The target is urea amidohydrolase from Burkholderia, or possibly one domain of it.

Target sequence: MQLTQLGGHVAQSGIAEKQKHAQALMYGMADIDDYVSGGICYEAAAYVRYLLRGDGMITPGTLLDTTGQLWKTRFNFENGGEWDGRSSIPAGTAIGFSRDGHVFHAAISVGGSRIRAVNGGRLGSGWLRPVDLARVLEPDEGGGFLYDRANTRVLLSRL

Starting binder, a 65-residue minibinder: MTHLELYRRFRDEYRYYPELIFEIIIFVFVSKRRRAGLPVTADGFRAYVAKNRDIHDEAARFYAQ

Backbone model:
Amino acid sequence: MQLTQLGGHVAQSGIAEKQKHAQALMYGMADIDDYVSGGICYEAAAYVRYLLRGDGMITPGTLLDTTGQLWKTRFNFENGGEWDGRSSIPAGTAIGFSRDGHVFHAAISVGGSRIRAVNGGRLGSGWLRPVDLARVLEPDEGGGFLYDRANTRVLLSRL
Amino acid sequence: MTHLELYRRFRDEYRYYPELIFEIIIFVFVSKRRRAGLPVTADGFRAYVAKNRDIHDEAARFYAQ
């Protein structure tokens, strides 16, 4: 998996340019497919997080080979909180969707309960079509949410 | 043209976009042109903004929330 030519240029740019492009992606003014090839939800979300952080804890190469388990560990979901279904999720927050203890999808919050993602069905099938989690997920008794007839946890990154 | 030259030339014409949104429009336009090996021109910028008006208008509304 590789960054596109634009994605590679932006990934090596200064902090201000990275942040403008991350904002463009979050506001839907740019499509993640112009930056990251392959259509893999984990890599798309990780690229946006890389642009926003800029602190060197995450490198472009390691972000592009991110699997669900590596994504979960890299963004510290084990020590992060879960979305309660009521609180606003800060824009730029990395989100992991977990079923049976396994992350199966990743997204970026764009504020409130809205997200952007790719390749996640009703949890974000294309970057330019944001999803409101409050309209897709229903609270489940005992915690978490009902999605596709199964209990789903919405994990928030601390990083 | 540079990002600053586009800003100076077009900011007033596109004043109805918030400052951040307009700066992002410029940055994305220039990045796409340079990646494609195409010149950054005033006519190209106008065409880009016209082509993407619905996207930019939605982004401005999203930003204002």

The structures and the binding outcomes described here are all computed; none has been measured.

The first candidate carries a single change, I21L. In the starting design, which serves as the first template, the binder's Ile21 sits on helix 2 and packs against the target's Tyr27 and Met29. The candidate is a far poorer predicted binder, and the template stands. The model no longer settles on a way for the two proteins to dock, so Leu21 has no contacts that can be trusted. Leucine matches isoleucine in size and greasiness and differs in where it branches, which suggests that side-chain shape matters here.

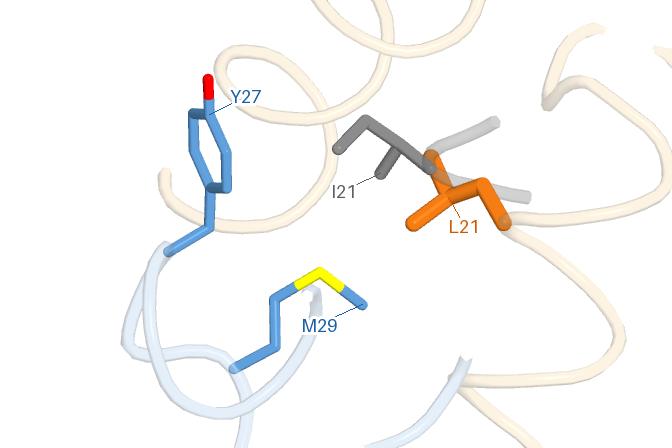
Close-up of I21L, with the old side chain in gray, the new one in orange and the target's Tyr27 and Met29 in blue. These views use one predicted model apiece and draw its polar contacts as dashes; some don't hold up in repeat predictions, and the text doesn't count them.

The next candidate is I24S. The binder's Ile24, one turn further along helix 2, lies against the target's Gln23, Ala24, Tyr27 and Met29. With serine there, the candidate ranks lower in the predictions, and the template is kept. The Ser24 side chain hydrogen-bonds to the backbone of the target's Lys20. Elsewhere, the binder's Ser31 gains a hydrogen bond to Glu17, and Ile55 and His56 now pack on Met29, while Ile25 loses its hold on Met29. These gains apparently don't repay the loss of a large greasy side chain from a largely greasy patch.

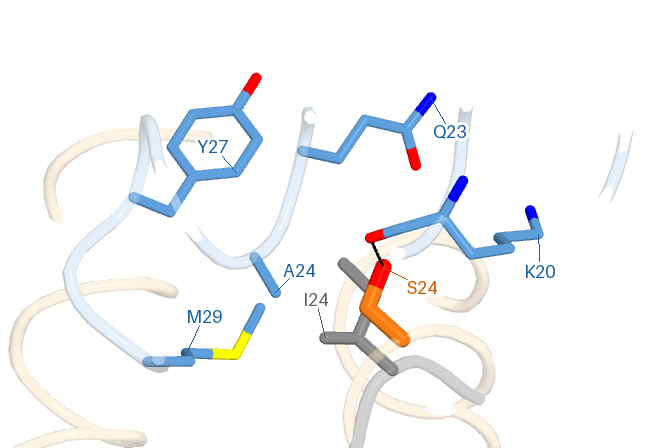
Close-up of I24S with the target's Lys20, Gln23, Ala24, Tyr27 and Met29.

F27R comes next, also on helix 2. The template's Phe27 rests on the target's Glu17 and Lys20. Arginine in its place is computed to be strongly unfavorable, and the change is dropped. The predicted complex is too uncertain to show what Arg27 would touch. A plausible reason is the loss of the flat, greasy ring that covered the two target side chains.

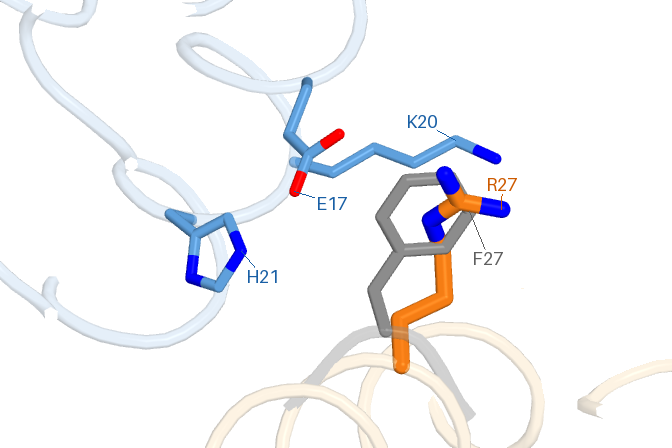
Close-up of F27R with the target's Glu17, Lys20 and His21.

Two neighboring changes on helix 2 are then made together, L20F and I21K. The binder's Leu20 makes only light contact with the target's Gln23 and Tyr27, whereas Ile21 packs firmly on Tyr27 and Met29. The pair ranks far lower by prediction, so the template is unchanged. No dependable docking emerges, and the two effects can't be separated. Placing lysine's charge where a greasy side chain met Tyr27 and Met29 is a likely contributor.

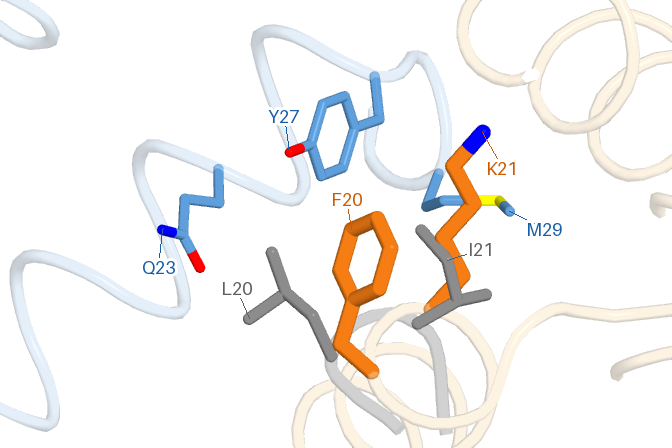
Close-up of I21K and L20F with the target's Gln23, Tyr27 and Met29.

S31Q alters a polar position further along helix 2. The template's Ser31 hydrogen-bonds to the target's His21. The glutamine candidate is a better predicted binder and becomes the new template. Gln31 now packs against His21, and the binder's Ile55 gains contact with Met29, although the salt bridge between the binder's Lys32 and the target's Asp34 disappears. Glutamine is longer than serine and still polar, so it probably covers more of His21.

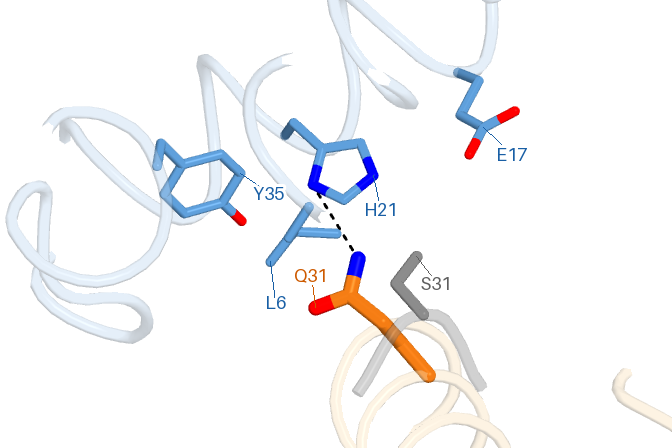
Close-up of S31Q with the target's Leu6, Glu17, His21 and Tyr35.

On this template, I24T returns to position 24, where Ile24 still packs on the target's Gln23, Ala24, Tyr27 and Met29. Threonine leaves the predicted ranking about level, and the template is retained. Thr24 keeps Ala24 and Met29, and the binder's His56 now packs on Met29. In exchange, the salt bridge from the binder's Glu23 to Lys20 is lost, as are the contacts of Phe27 with Glu17 and of Ala59 with Met29. Threonine keeps a methyl group that serine lacks, which may preserve enough greasy contact.

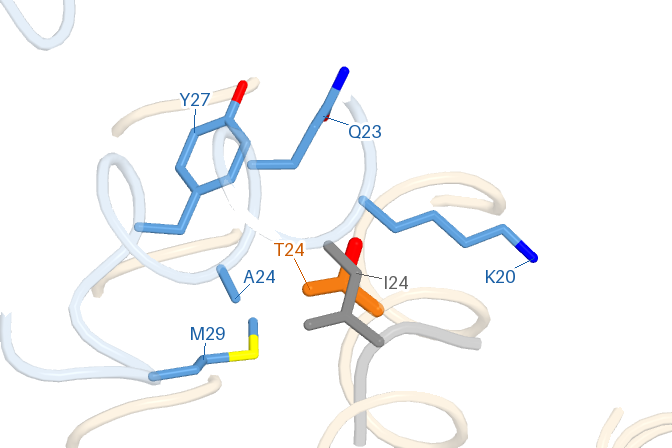
Close-up of I24T with the target's Lys20, Gln23, Ala24, Tyr27 and Met29.

H56V moves to helix 3, where the binder's His56 grazes the target's Met29. The candidate is predicted to bind about as well as the template, which remains in place. Val56 grazes Met29 in the same way, while the binder's Ile21 and Ile25 lose their packing on that methionine. The light contact before and after suggests that little depends on this side chain, though the contacts lost elsewhere might have been expected to cost something.

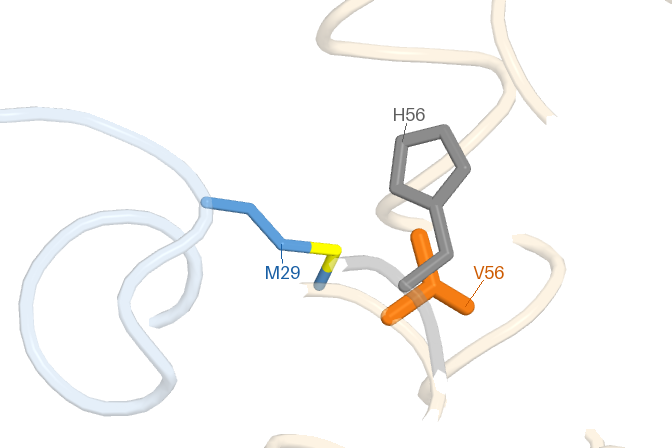
Close-up of H56V with the target's Met29.

A59W and Q65E are tried together. Ala59, on helix 3, packs on the target's Tyr27 and Met29; Gln65, in the loop that ends the chain, packs on Arg114. This double change is computed to be highly unfavorable, and neither part is carried forward. The predicted docking can't be trusted. Tryptophan is much larger than alanine and may not fit between the two proteins, but the pair doesn't show which change does the harm.

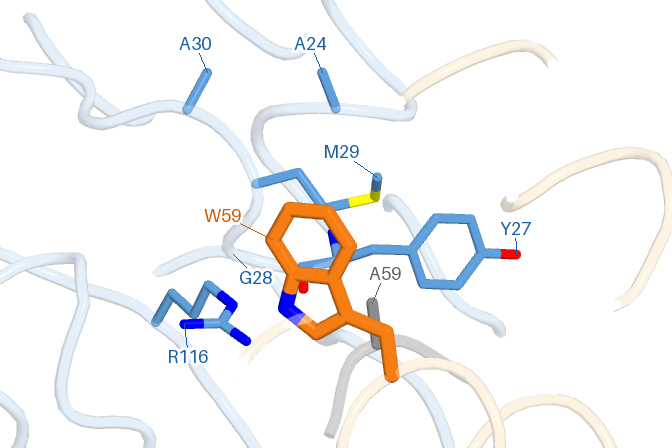
Close-up of A59W, laid onto the earlier design's pose, with the target's Ala24, Tyr27, Gly28, Met29, Ala30 and Arg116.

Another pair joins F27Y on helix 2 to A59F on helix 3. Phe27 packs on the target's Glu17, Lys20 and His21, and Ala59 on Tyr27 and Met29. The candidate ranks far below the template in the predictions, and the template holds. Again the model gives no reliable arrangement. Tyrosine adds a polar hydroxyl and phenylalanine adds bulk at 59; either could be at fault.

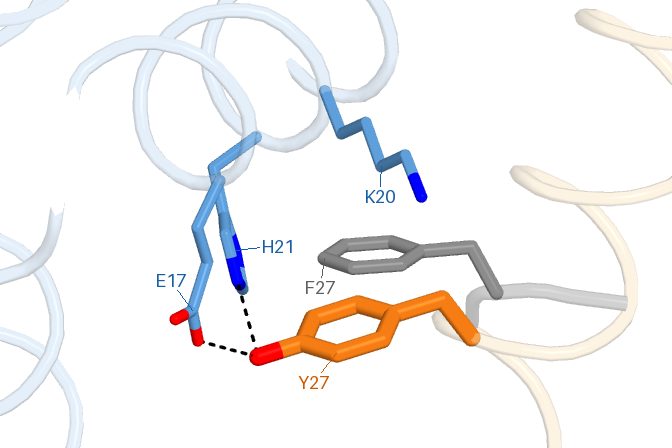
Close-up of F27Y with the target's Glu17, Lys20 and His21.

Q31N is paired with Q65I. Gln31 packs on the target's His21, and Gln65 on Arg114. The outcome is a predicted tie, so the template continues unaltered. Asn31 forms a hydrogen bond to His21, while Ile65 finds no lasting partner on the target. Asparagine is shorter than glutamine but equally polar, which may be why His21 stays engaged.

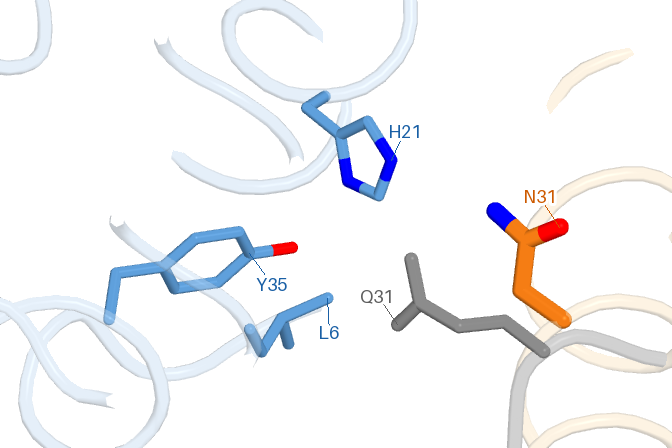
Close-up of Q31N with the target's Leu6, His21 and Tyr35.

I55V and A59R both fall on helix 3. The binder's Ile55 packs on the target's Met29, and Ala59 on Tyr27 and Met29. Together they make a far poorer predicted binder, and the template is kept. No trustworthy contacts remain to compare. Arginine is long and charged where alanine was small and greasy, so it is the likelier culprit, though the pair can't prove it.

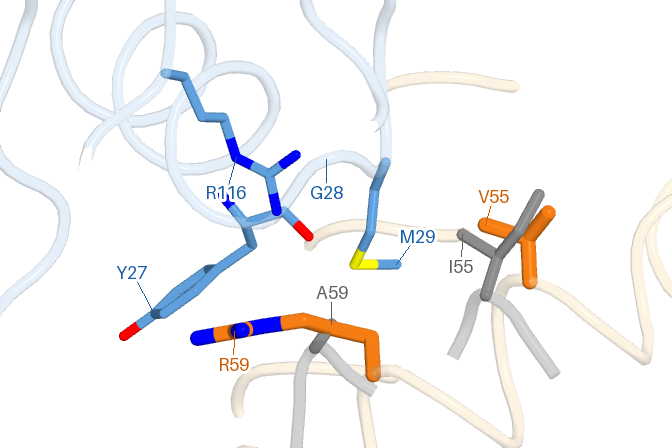
Close-up of A59R and I55V with the target's Tyr27, Gly28, Met29 and Arg116.

F27S replaces the phenylalanine that packs on the target's Glu17, Lys20 and His21. On its own, this change is computed to be severely unfavorable, and Phe27 stays. The complex is again predicted without confidence. Like arginine before it, serine removes the greasy ring, which fits the idea that the ring itself is needed.

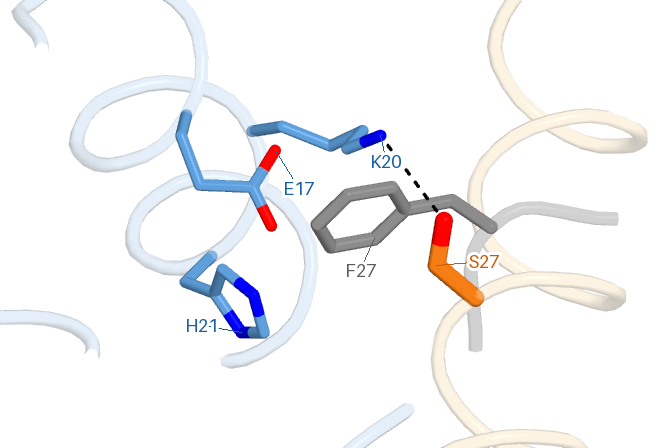
Close-up of F27S with the target's Glu17, Lys20 and His21.

I21L is now tested again, this time alongside Gln31. Ile21 still packs on the target's Tyr27 and Met29. The candidate ranks lower by prediction, though not as drastically as on the starting design, and the template is kept. Leu21 holds Met29 but not Tyr27. Around it, the binder's Ile24 trades Gln23 and Tyr27 for Lys20, Glu23 loses its salt bridge with Lys20, His56 packs on Met29, and Glu58 forms a salt bridge with Arg114. Leucine's different branching may suit Tyr27 less well.

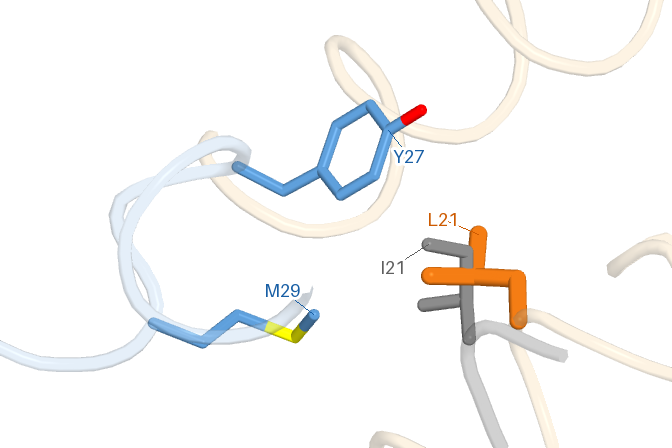
Close-up of I21L with the target's Tyr27 and Met29.

I21S and F62Y come as a pair. Ile21 packs on the target's Tyr27 and Met29; Phe62, on helix 3, packs on Tyr27, Val110, Arg114 and Pro130. The double change is a much poorer predicted binder and is set aside. The docking is too unsure to interpret. Serine gives up most of isoleucine's greasy surface, a likely cost, but the part played by Tyr62 is unknown.

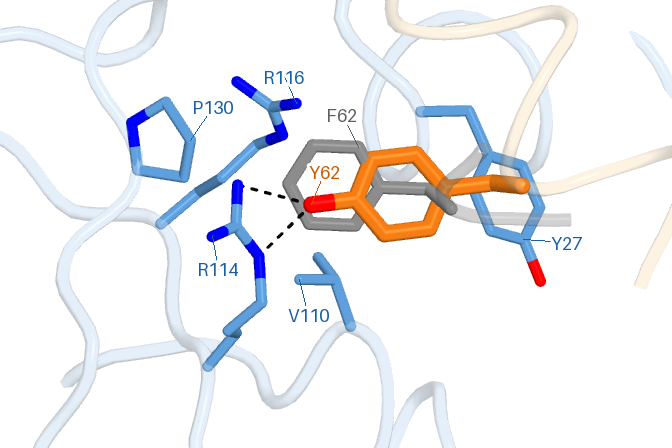
Close-up of F62Y with the target's Tyr27, Val110, Arg114, Arg116 and Pro130.

I24R puts a long, charged side chain where Ile24 packs on the target's Gln23, Ala24, Tyr27 and Met29. It is computed to be very unfavorable, and Ile24 remains. No firm contacts can be assigned to Arg24. A positive charge is probably a poor match for greasy neighbors such as Ala24 and Met29.

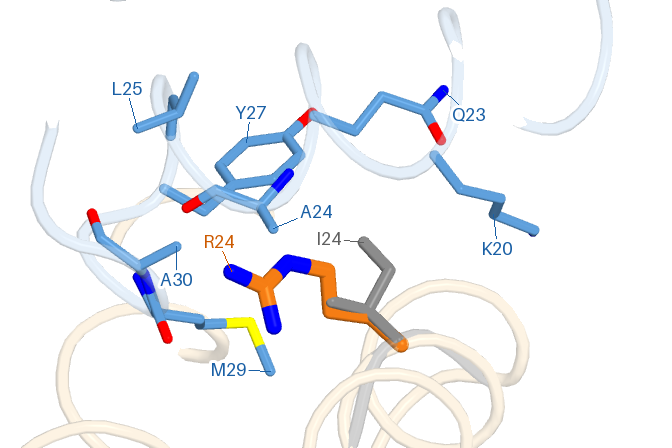
Close-up of I24R, laid onto the earlier design's pose, with the target's Lys20, Gln23, Ala24, Leu25, Tyr27, Met29 and Ala30.

F62M changes position 62 alone, where Phe62 packs on the target's Tyr27, Val110, Arg114 and Pro130. The candidate ranks higher in the predictions and becomes the template. Met62 keeps Tyr27, Val110 and Arg114 but leaves Pro130, and the binder's Ile24 and Ala59 both lose Tyr27. The contacts therefore don't explain the gain; methionine's flexibility, combined with its greasiness, may help.

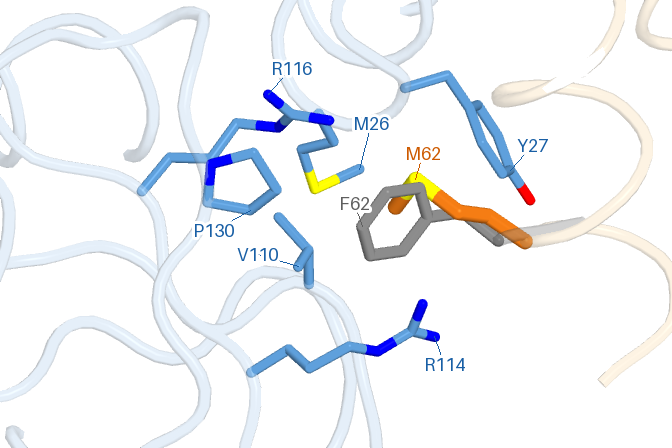
Close-up of F62M with the target's Met26, Tyr27, Val110, Arg114, Arg116 and Pro130.

I24V and R35Q, both on helix 2, are made together. In this template Ile24 packs on the target's Gln23, Ala24 and Met29, and Arg35 on Leu6. The pair is a better predicted binder, and both changes are carried forward. Val24 keeps Ala24 and Met29, while Gln35 only skims Leu6. The binder's His56 now packs on Met29, Ala59 on Tyr27 and Met62 on Pro130, though Ile25 loses Met29. Valine is smaller than isoleucine but still greasy, which may let neighbors settle closer; the share due to Gln35 is unknown.

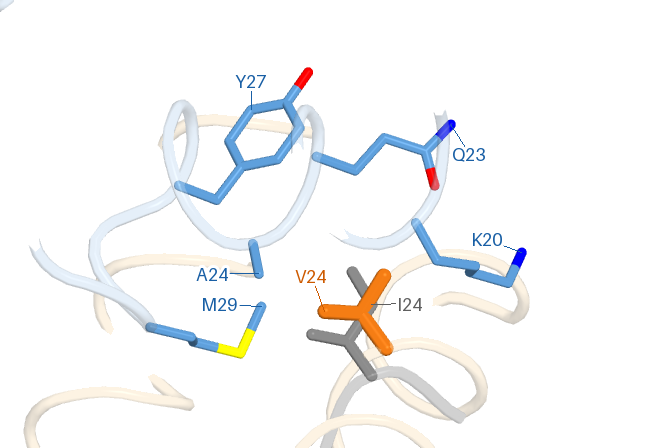
Close-up of I24V with the target's Lys20, Gln23, Ala24, Tyr27 and Met29.

This is the best design overall, with S31Q, F62M, I24V and R35Q in place. It is predicted, with a confident pose, to bind far better than the starting design.

Final binder: MTHLELYRRFRDEYRYYPELIFEVIIFVFVQKRRQAGLPVTADGFRAYVAKNRDIHDEAARMYAQ

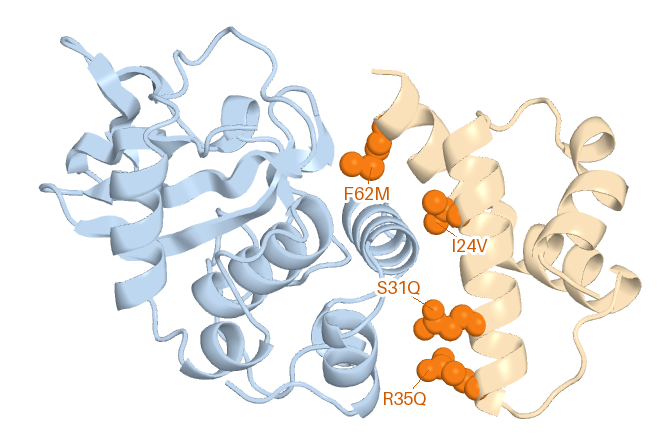
The whole final complex, with the target in pale blue, the binder in pale orange and the side chains that differ from the start as orange spheres.

What this target wants, as far as the predictions show, is a greasy strip on helices 2 and 3 set against Tyr27 and Met29, with polar contacts around it. Position 21 favors isoleucine: leucine ranks lower on both templates, and lysine and serine appear only in pairs that fail badly. Position 24 favors a compact greasy side chain. Threonine holds level, serine is worse, arginine is far worse, and valine does well in company with R35Q. Position 27 needs phenylalanine against Glu17, Lys20 and His21, since arginine and serine each cost a great deal; tyrosine remains unsettled because it came with A59F.

On helix 3, methionine is preferred to phenylalanine at 62, where it meets Val110 and Pro130 and its backbone hydrogen-bonds to Arg114. Alanine is the safe choice at 59: every larger residue tried there belongs to a pair that fares far worse, so bulk is suspect but not proven harmful. Position 56 tolerates valine.

Among the polar positions, glutamine at 31 suits His21 better than serine, and asparagine may serve as well, having been tried only with Q65I. Glu23 pairs with Lys20 in the final model, but no change tests it. Above all, the predictions favor keeping charge out of the strip facing Tyr27 and Met29, and keeping the phenylalanine ring at 27.